The starting design was a nanobody (VHH) against a surface antigen domain-containing protein from Pseudomonadota.

Target: MRAVEFATIAAIVMVSIAPSAYSQALGFMDYSPIAYYTTEDNRIADEAGLDALDNYADMTVRKWSNPATGASGTITPLETYSNEAGHTCRKARAIDRTTSPPLQGQFTFHLCKDPEKGWQFVKKK

Starting design: QVQLVESGGGLVQPGRSLRLSCAASGYNYLSSRMAWYRQAPGKQRELVASIIGGVFTDYADSVKGRFTISRDNGKNTVYLQMNSLKPEDTAVYYCNVNINGYWGQGTQVTVSS

Folding the sequences together gives this model.
């Protein structure tokens, strides 16, 4: 098997709550649980995320899980504000977990609700 | 059924640019991760760039500063802008959604003088 130059990837990997150091050495975004979600995991996570963004107060945790795969996570809105167009925007935190491989990760992101397109990721200045 | 179609590959001289596109059908989740991998002859497939949630990007060190991954809001298409191409960038480039899930058929990029 030919060796791949993973030295660069391993140097990028940040270990914060990772289950093991070896799994963090394999690639920079390949250590994200999201990279290993099935399509059904994505569907369940999206349903939970949209529910949290629409219906949960800031600092209130929305949990989700898929018993078939062992994937799970939470979505927590952290801050609610309006953009220049008057659309509702939220800063949110996702915690994501898989069991095979055993990974955990955390992301903080911003979304604004477009009247026609629904919630869309945005960058906040 | 999720399908991924890559396009934009070709033969170019060193120092030139190419833009790859990956159109996905049957897949549109905010929680998704999309990525570009490449595989040169006789080598293992390696991650080149990834994007999560349309905004969280990461790159292999060998391409950082030269390649840019992006995704159009509202479209199910991810792009790889490849600038300052080098012969070692020669490979088949694959679009991927979820490592254990869906892969495109690949598009050949050849950088040769």

Numbering runs sequentially along each chain, without an antibody scheme. All structures and changes in binding here came from computation, with nothing measured.

The binder's CDR1 lay along a target helix: Y27 and S31 hydrogen-bonded to target N42, L30 and S31 bonded to target D46, and Y29 rested against both. Binder R33 formed a salt bridge with target D30. In CDR2, I52 and F56 leaned on the strand carrying target F107 and F109. In CDR3, N98 bonded to target Y37 and N42, and I99 paired backbones with target A35.

## Step 1: position 30

Substituting L to R at position 30 sent computed binding sharply down. The leucine had packed against target F121 while its backbone bonded to target D46. The variant could not be placed reliably, though a charge plausibly suited that nonpolar surface poorly.

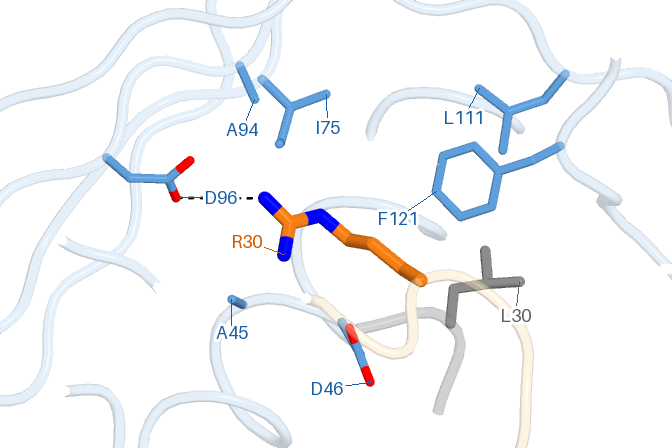
L to R at position 30 near target D46, L111 and F121, with the old side chain gray, the new one orange and target residues blue. The close-ups each come from a single predicted structure, whose polar contacts are dashed; the discussion ignores those that don't recur across predictions.

## Step 2: position 33

R to Y at position 33 was predicted to be tolerated, with no clear gain, and was not kept. The salt bridge to target D30 gave way to packing on target I34 alongside A35, which may have compensated. The binder shifted, and its Y27 lost the bond to target N42.

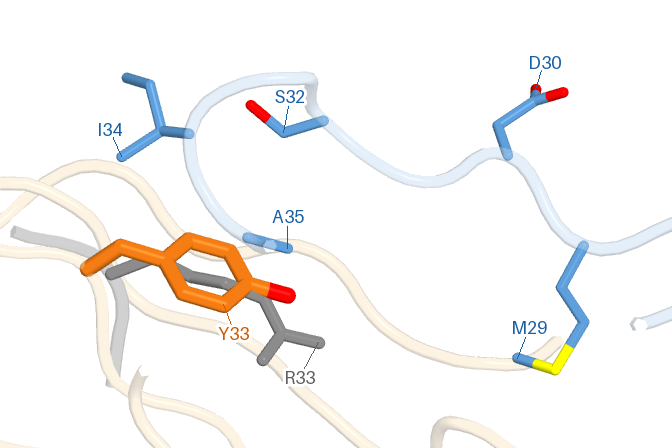
R to Y at position 33, with target D30, I34 and A35.

## Step 3: positions 53 and 102

G to Y at position 53, with Y to F at position 102, came out ahead in the prediction and became the best design so far. The glycine had only grazed target F121. Tyrosine covered target I34, A94, F107, F109 and F121 and hydrogen-bonded to D96. Filling this hydrophobic patch probably drove the gain, since position 102 only brushed target T39 either way, but the substitutions were not separated.

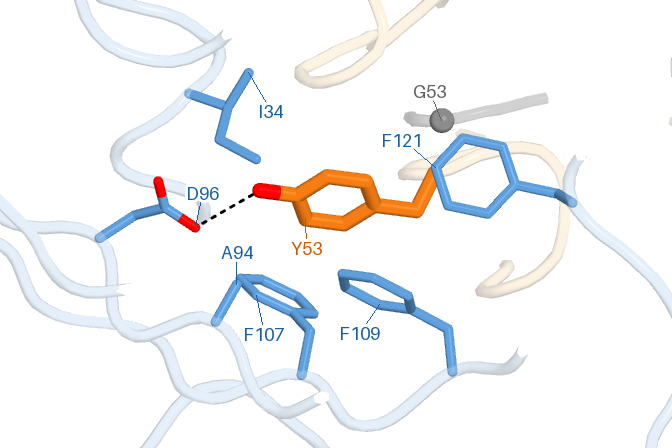
G to Y at position 53, among target I34, D96, F107, F109 and F121.

## Step 4: positions 56 and 99

The predicted effect of F to L at position 56 with I to Y at position 99 was negative. Leucine kept target F107 but lost R2, T108 and F109. Binder Y99 retained its hold on target A35 and Y36 and added a hydrogen bond to D30. The pose moved, and neither substitution could be blamed alone.

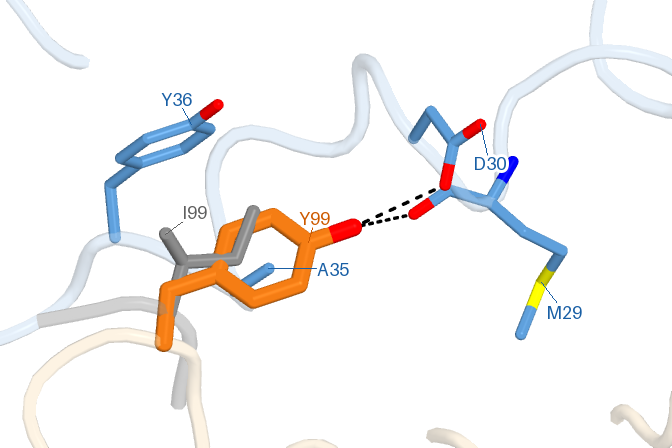
I to Y at position 99, with target D30, A35 and Y36.

## Step 5: positions 53 and 100

With Y to F at position 53 and N to M at position 100, computed binding went down. Removing the hydroxyl removed the bond to target D96, and contact with A94 went too as the binder shifted. Position 100 stayed at the fringe of target A35 and Y36, so any cost of the methionine was not visible in its contacts.

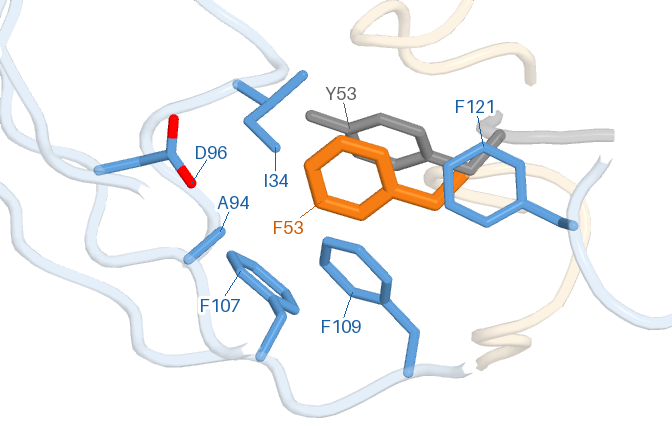
Y to F at position 53, with target A94, D96 and F109.

## Step 6: positions 31 and 53

S to N at position 31 and Y to F at position 53 together left computed binding about level, and were not kept. Asparagine lost the serine's bonds to target N42 and D46, while phenylalanine kept the hydrophobic contacts without the bond to target D96. Those bonds appeared dispensable, though the contacts did not explain why losing them cost so little.

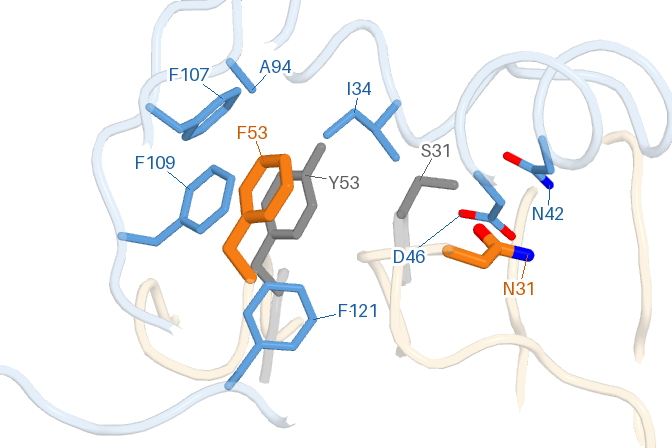
S to N at position 31 and Y to F at position 53, with target N42, D46 and F109.

## Step 7: positions 53 and 57

Y to V at position 53, paired with T to N at position 57, was predicted to be severely damaging. No dependable pose emerged. Binder T57 had made no lasting contact, so the likelier cause was that short, branched valine could not span the patch from target I34 to F121.

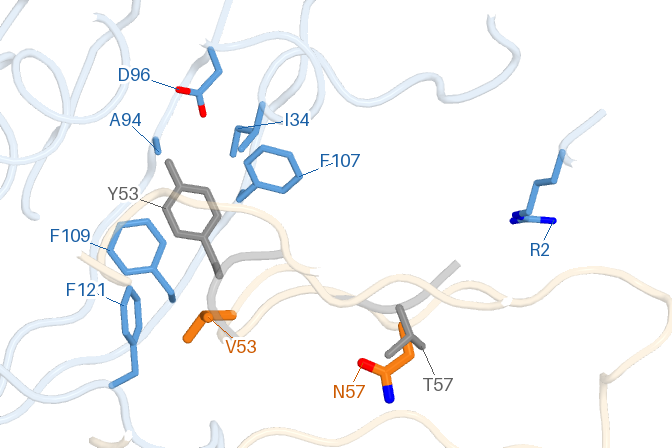
Y to V at position 53 and T to N at position 57, with target I34, F107 and F121.

## Step 8: positions 57 and 100

The predicted effect was neutral for T to S at position 57 with N to D at position 100, and neither was carried forward. Position 57 stayed out of contact. The aspartate met target T38 and hydrogen-bonded to T39, but the shifted binder lost the bond from its N98 to target N42, perhaps cancelling the benefit.

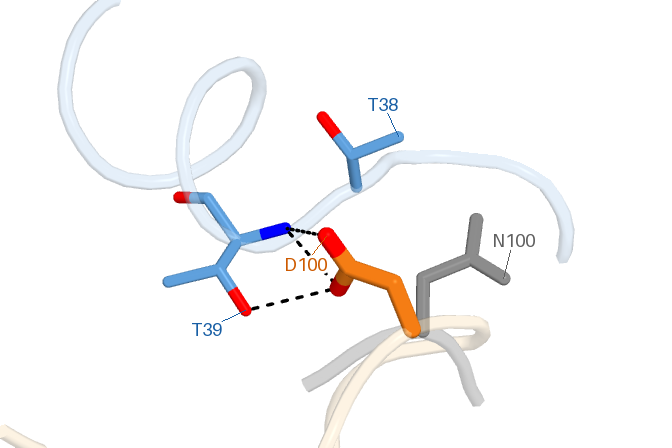
N to D at position 100 by target T38 and T39, with the old binder laid onto the new pose.

## Step 9: positions 52 and 53

I to S at position 52 and Y to D at position 53 came out far behind in the prediction, leaving the binding position uncertain. Both original residues had packed against target F107. Small polar replacements presumably left the hydrophobic patch uncovered, and the aspartate may also have been repelled by target D96.

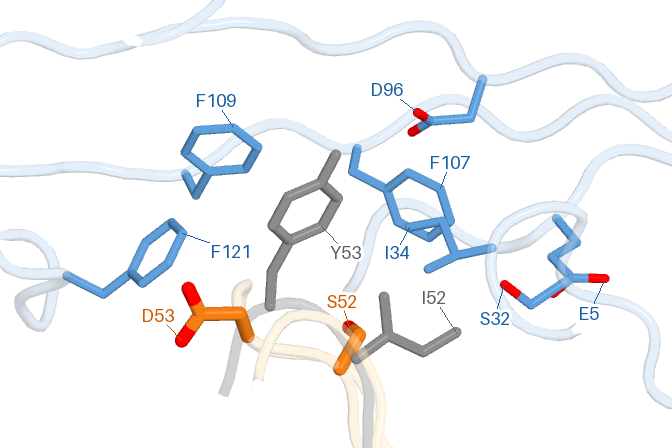
I to S at position 52 and Y to D at position 53 near target D96 and F107, with the variant laid onto the earlier pose.

## Step 10: position 31

Computed binding went up with S to W at position 31, giving a new best design so far. The backbone bonds to target N42 and D46 survived. In place of the serine's side-chain bonds, the indole packed against target A45, D46, G49, L53, I75 and F109. The small alanine and glycine on this helix face apparently left room for a large ring to bury itself between helix and strands.

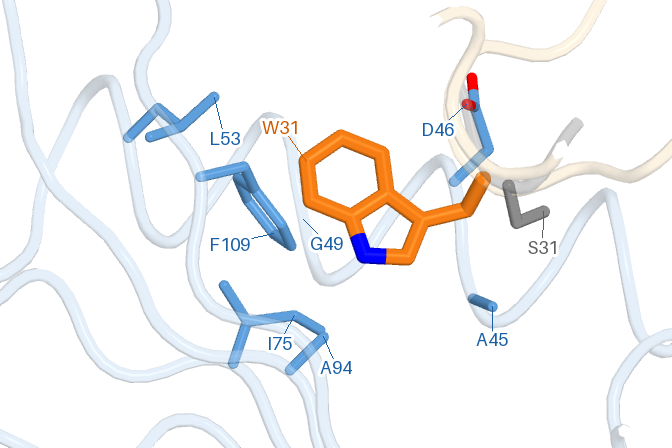
S to W at position 31, among target A45, G49, L53, I75 and F109.

## Step 11: positions 29 and 32

Y to I at position 29 with S to Q at position 32 was predicted to be damaging. Isoleucine gave up the tyrosine's packing on target N42, R43 and D46. Glutamine gained a bond to the backbone of target N42, but binder W31 lost its own bond to that residue as the pose changed. Either loss could have contributed.

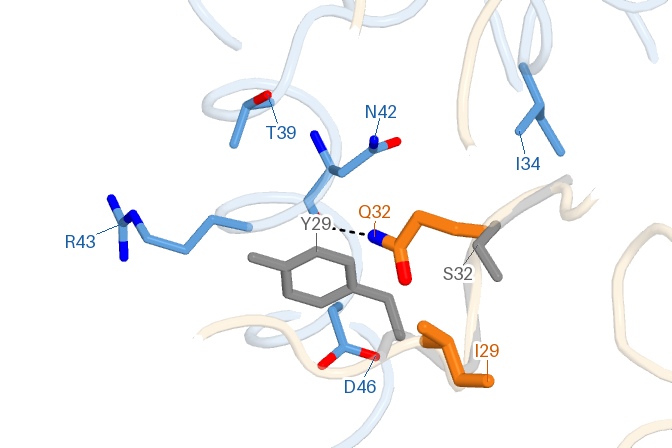
Y to I at position 29 and S to Q at position 32, with target N42, R43 and D46.

## Step 12: positions 56 and 100

F to L at position 56 with N to G at position 100 finished roughly even in the prediction and was set aside. Leucine again held target F107 but not F109. In the shifted pose, the glycine's backbone and binder framework Y37 both bonded to target Q24, possibly offsetting that loss.

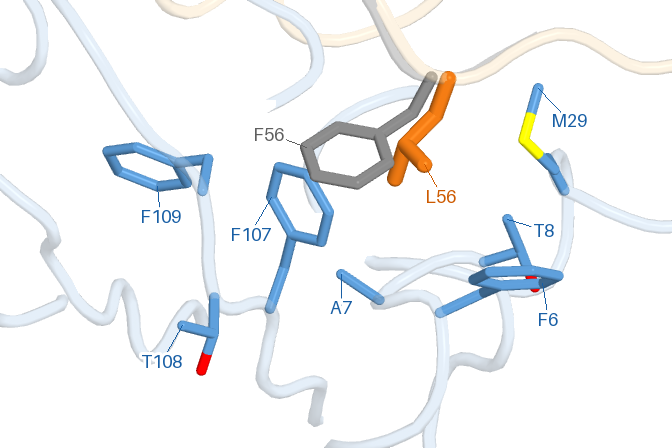
F to L at position 56, with target F107, T108 and F109.

## Step 13: position 33

R to L at position 33 had a strongly negative predicted effect. Leucine packed on target M29 and A35 but lost both the D30 salt bridge and I34. Tyrosine had been tolerated without the bridge in an earlier background, so charge alone was an unlikely explanation. Leucine may have offered neither the charge pairing nor a ring's coverage.

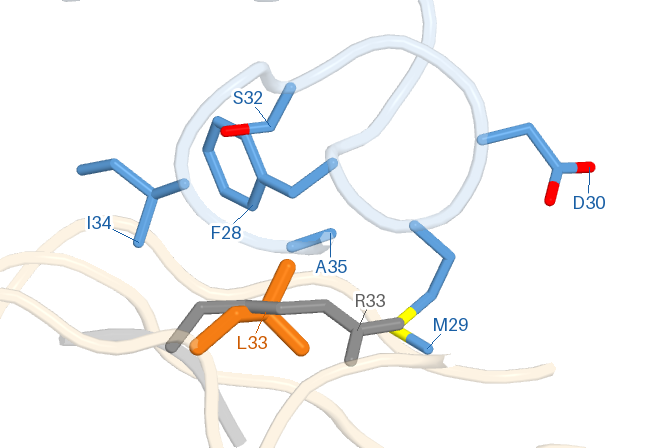
R to L at position 33, with target M29, D30, I34 and A35.

## Step 14: positions 53 and 56

Computed binding dropped steeply for Y to W at position 53 with F to T at position 56. Tryptophan, though larger, lost target A94, D96 and F109, and threonine reached only F107. Neither CDR2 position now covered target F109, a plausible reason for the drop.

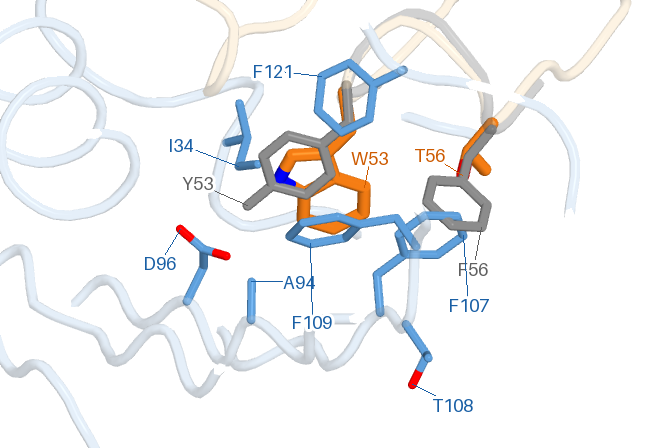
Y to W at position 53 and F to T at position 56, with target D96, F107 and F109.

## Step 15: position 29

Y to W at position 29 came out behind in the prediction. Tyrosine had lain across target N42, R43 and D46, whereas tryptophan only skimmed D46. Together with the isoleucine result, this suggested that the polar helix surface suited tyrosine's particular shape more than general bulk.

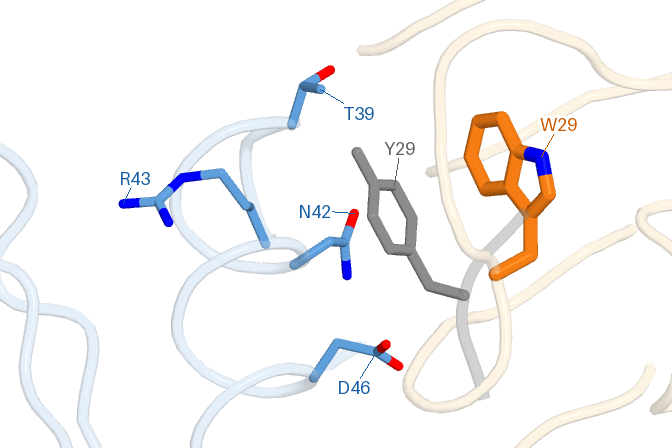
Y to W at position 29, with target N42, R43 and D46.

## Step 16: positions 30 and 53

L to Y at position 30 with Y to L at position 53 was predicted to be advantageous and became the best design so far. Binder Y30 kept the leucine's contacts, added target L50 and L111, and hydrogen-bonded to the backbone of W119. Binder L53 gave up target A94 and D96 but still covered I34, F107, F109 and F121. As the pose shifted, binder W31 picked up target A94 and binder Y37 engaged Q24. The added burial at position 30 was the likelier benefit, though it was not isolated.

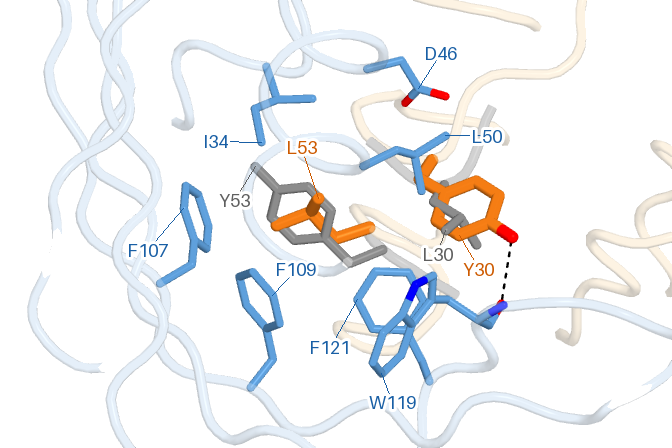
L to Y at position 30 and Y to L at position 53, with target L50, F109, W119 and F121.

## Step 17: positions 56 and 102

F to I at position 56 with F to Y at position 102 lowered computed binding. Isoleucine kept target F107 but lost M29 and F109, and binder Y37 let go of target Q24 and A25. Position 102 remained marginal to the interface, pointing tentatively to the missing ring at position 56.

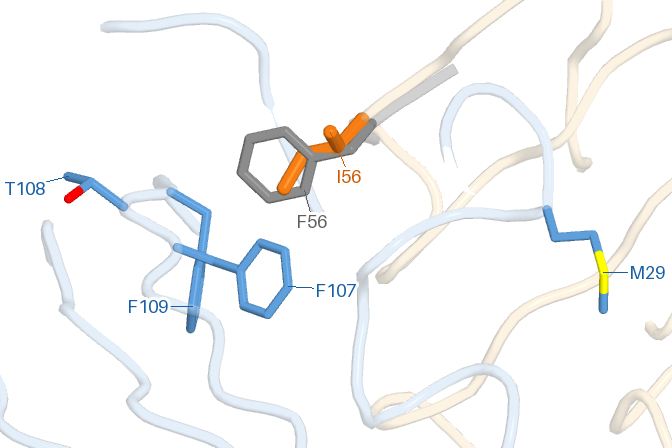
F to I at position 56, with target M29, F107 and F109.

## What the target favored

The best design overall came from step 16 and was far ahead of the start in predicted binding, with a confidently modelled interface. It carried L to Y at position 30, S to W at 31, G to L at 53 and Y to F at 102.

Final design: QVQLVESGGGLVQPGRSLRLSCAASGYNYYWSRMAWYRQAPGKQRELVASIILGVFTDYADSVKGRFTISRDNGKNTVYLQMNSLKPEDTAVYYCNVNINGFWGQGTQVTVSS

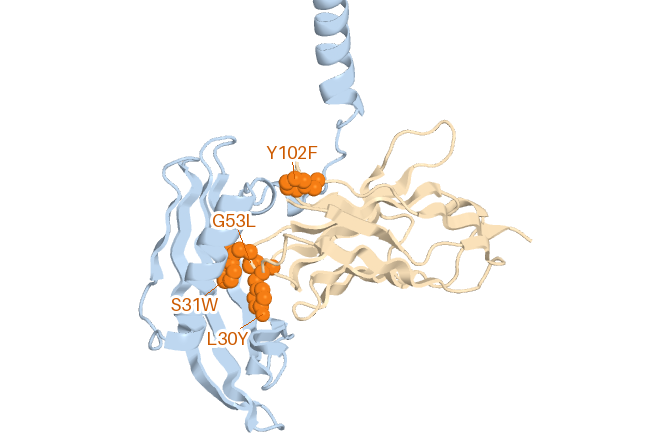
The final complex, target pale blue and binder pale orange, with side chains that differ from the start as orange spheres.

The predictions favored filling the hydrophobic surface between the target's helices and strands. That meant tryptophan at binder position 31 against target A45, G49 and I75, and tyrosine at 30 against target L50, L111 and W119. Position 53 did best with leucine or tyrosine over target I34, F107, F109 and F121. Phenylalanine was the safest choice at 56, where smaller residues consistently lost target F109.

Around that core, the models favored tyrosine at binder position 29 and arginine at 33 facing target D30, with tyrosine there tolerated earlier. The final design also retained backbone bonds from binder positions 30 and 31 to target D46, and from I99 to target A35.

The predictions argued against arginine at 30, leucine at 33 and tryptophan at 29. Designs with valine, aspartate or tryptophan at 53 also fared badly, though each carried a second substitution. Extra hydrogen bonds at the edge brought no clear computed gain, whereas well-fitted nonpolar burial accompanied every improvement.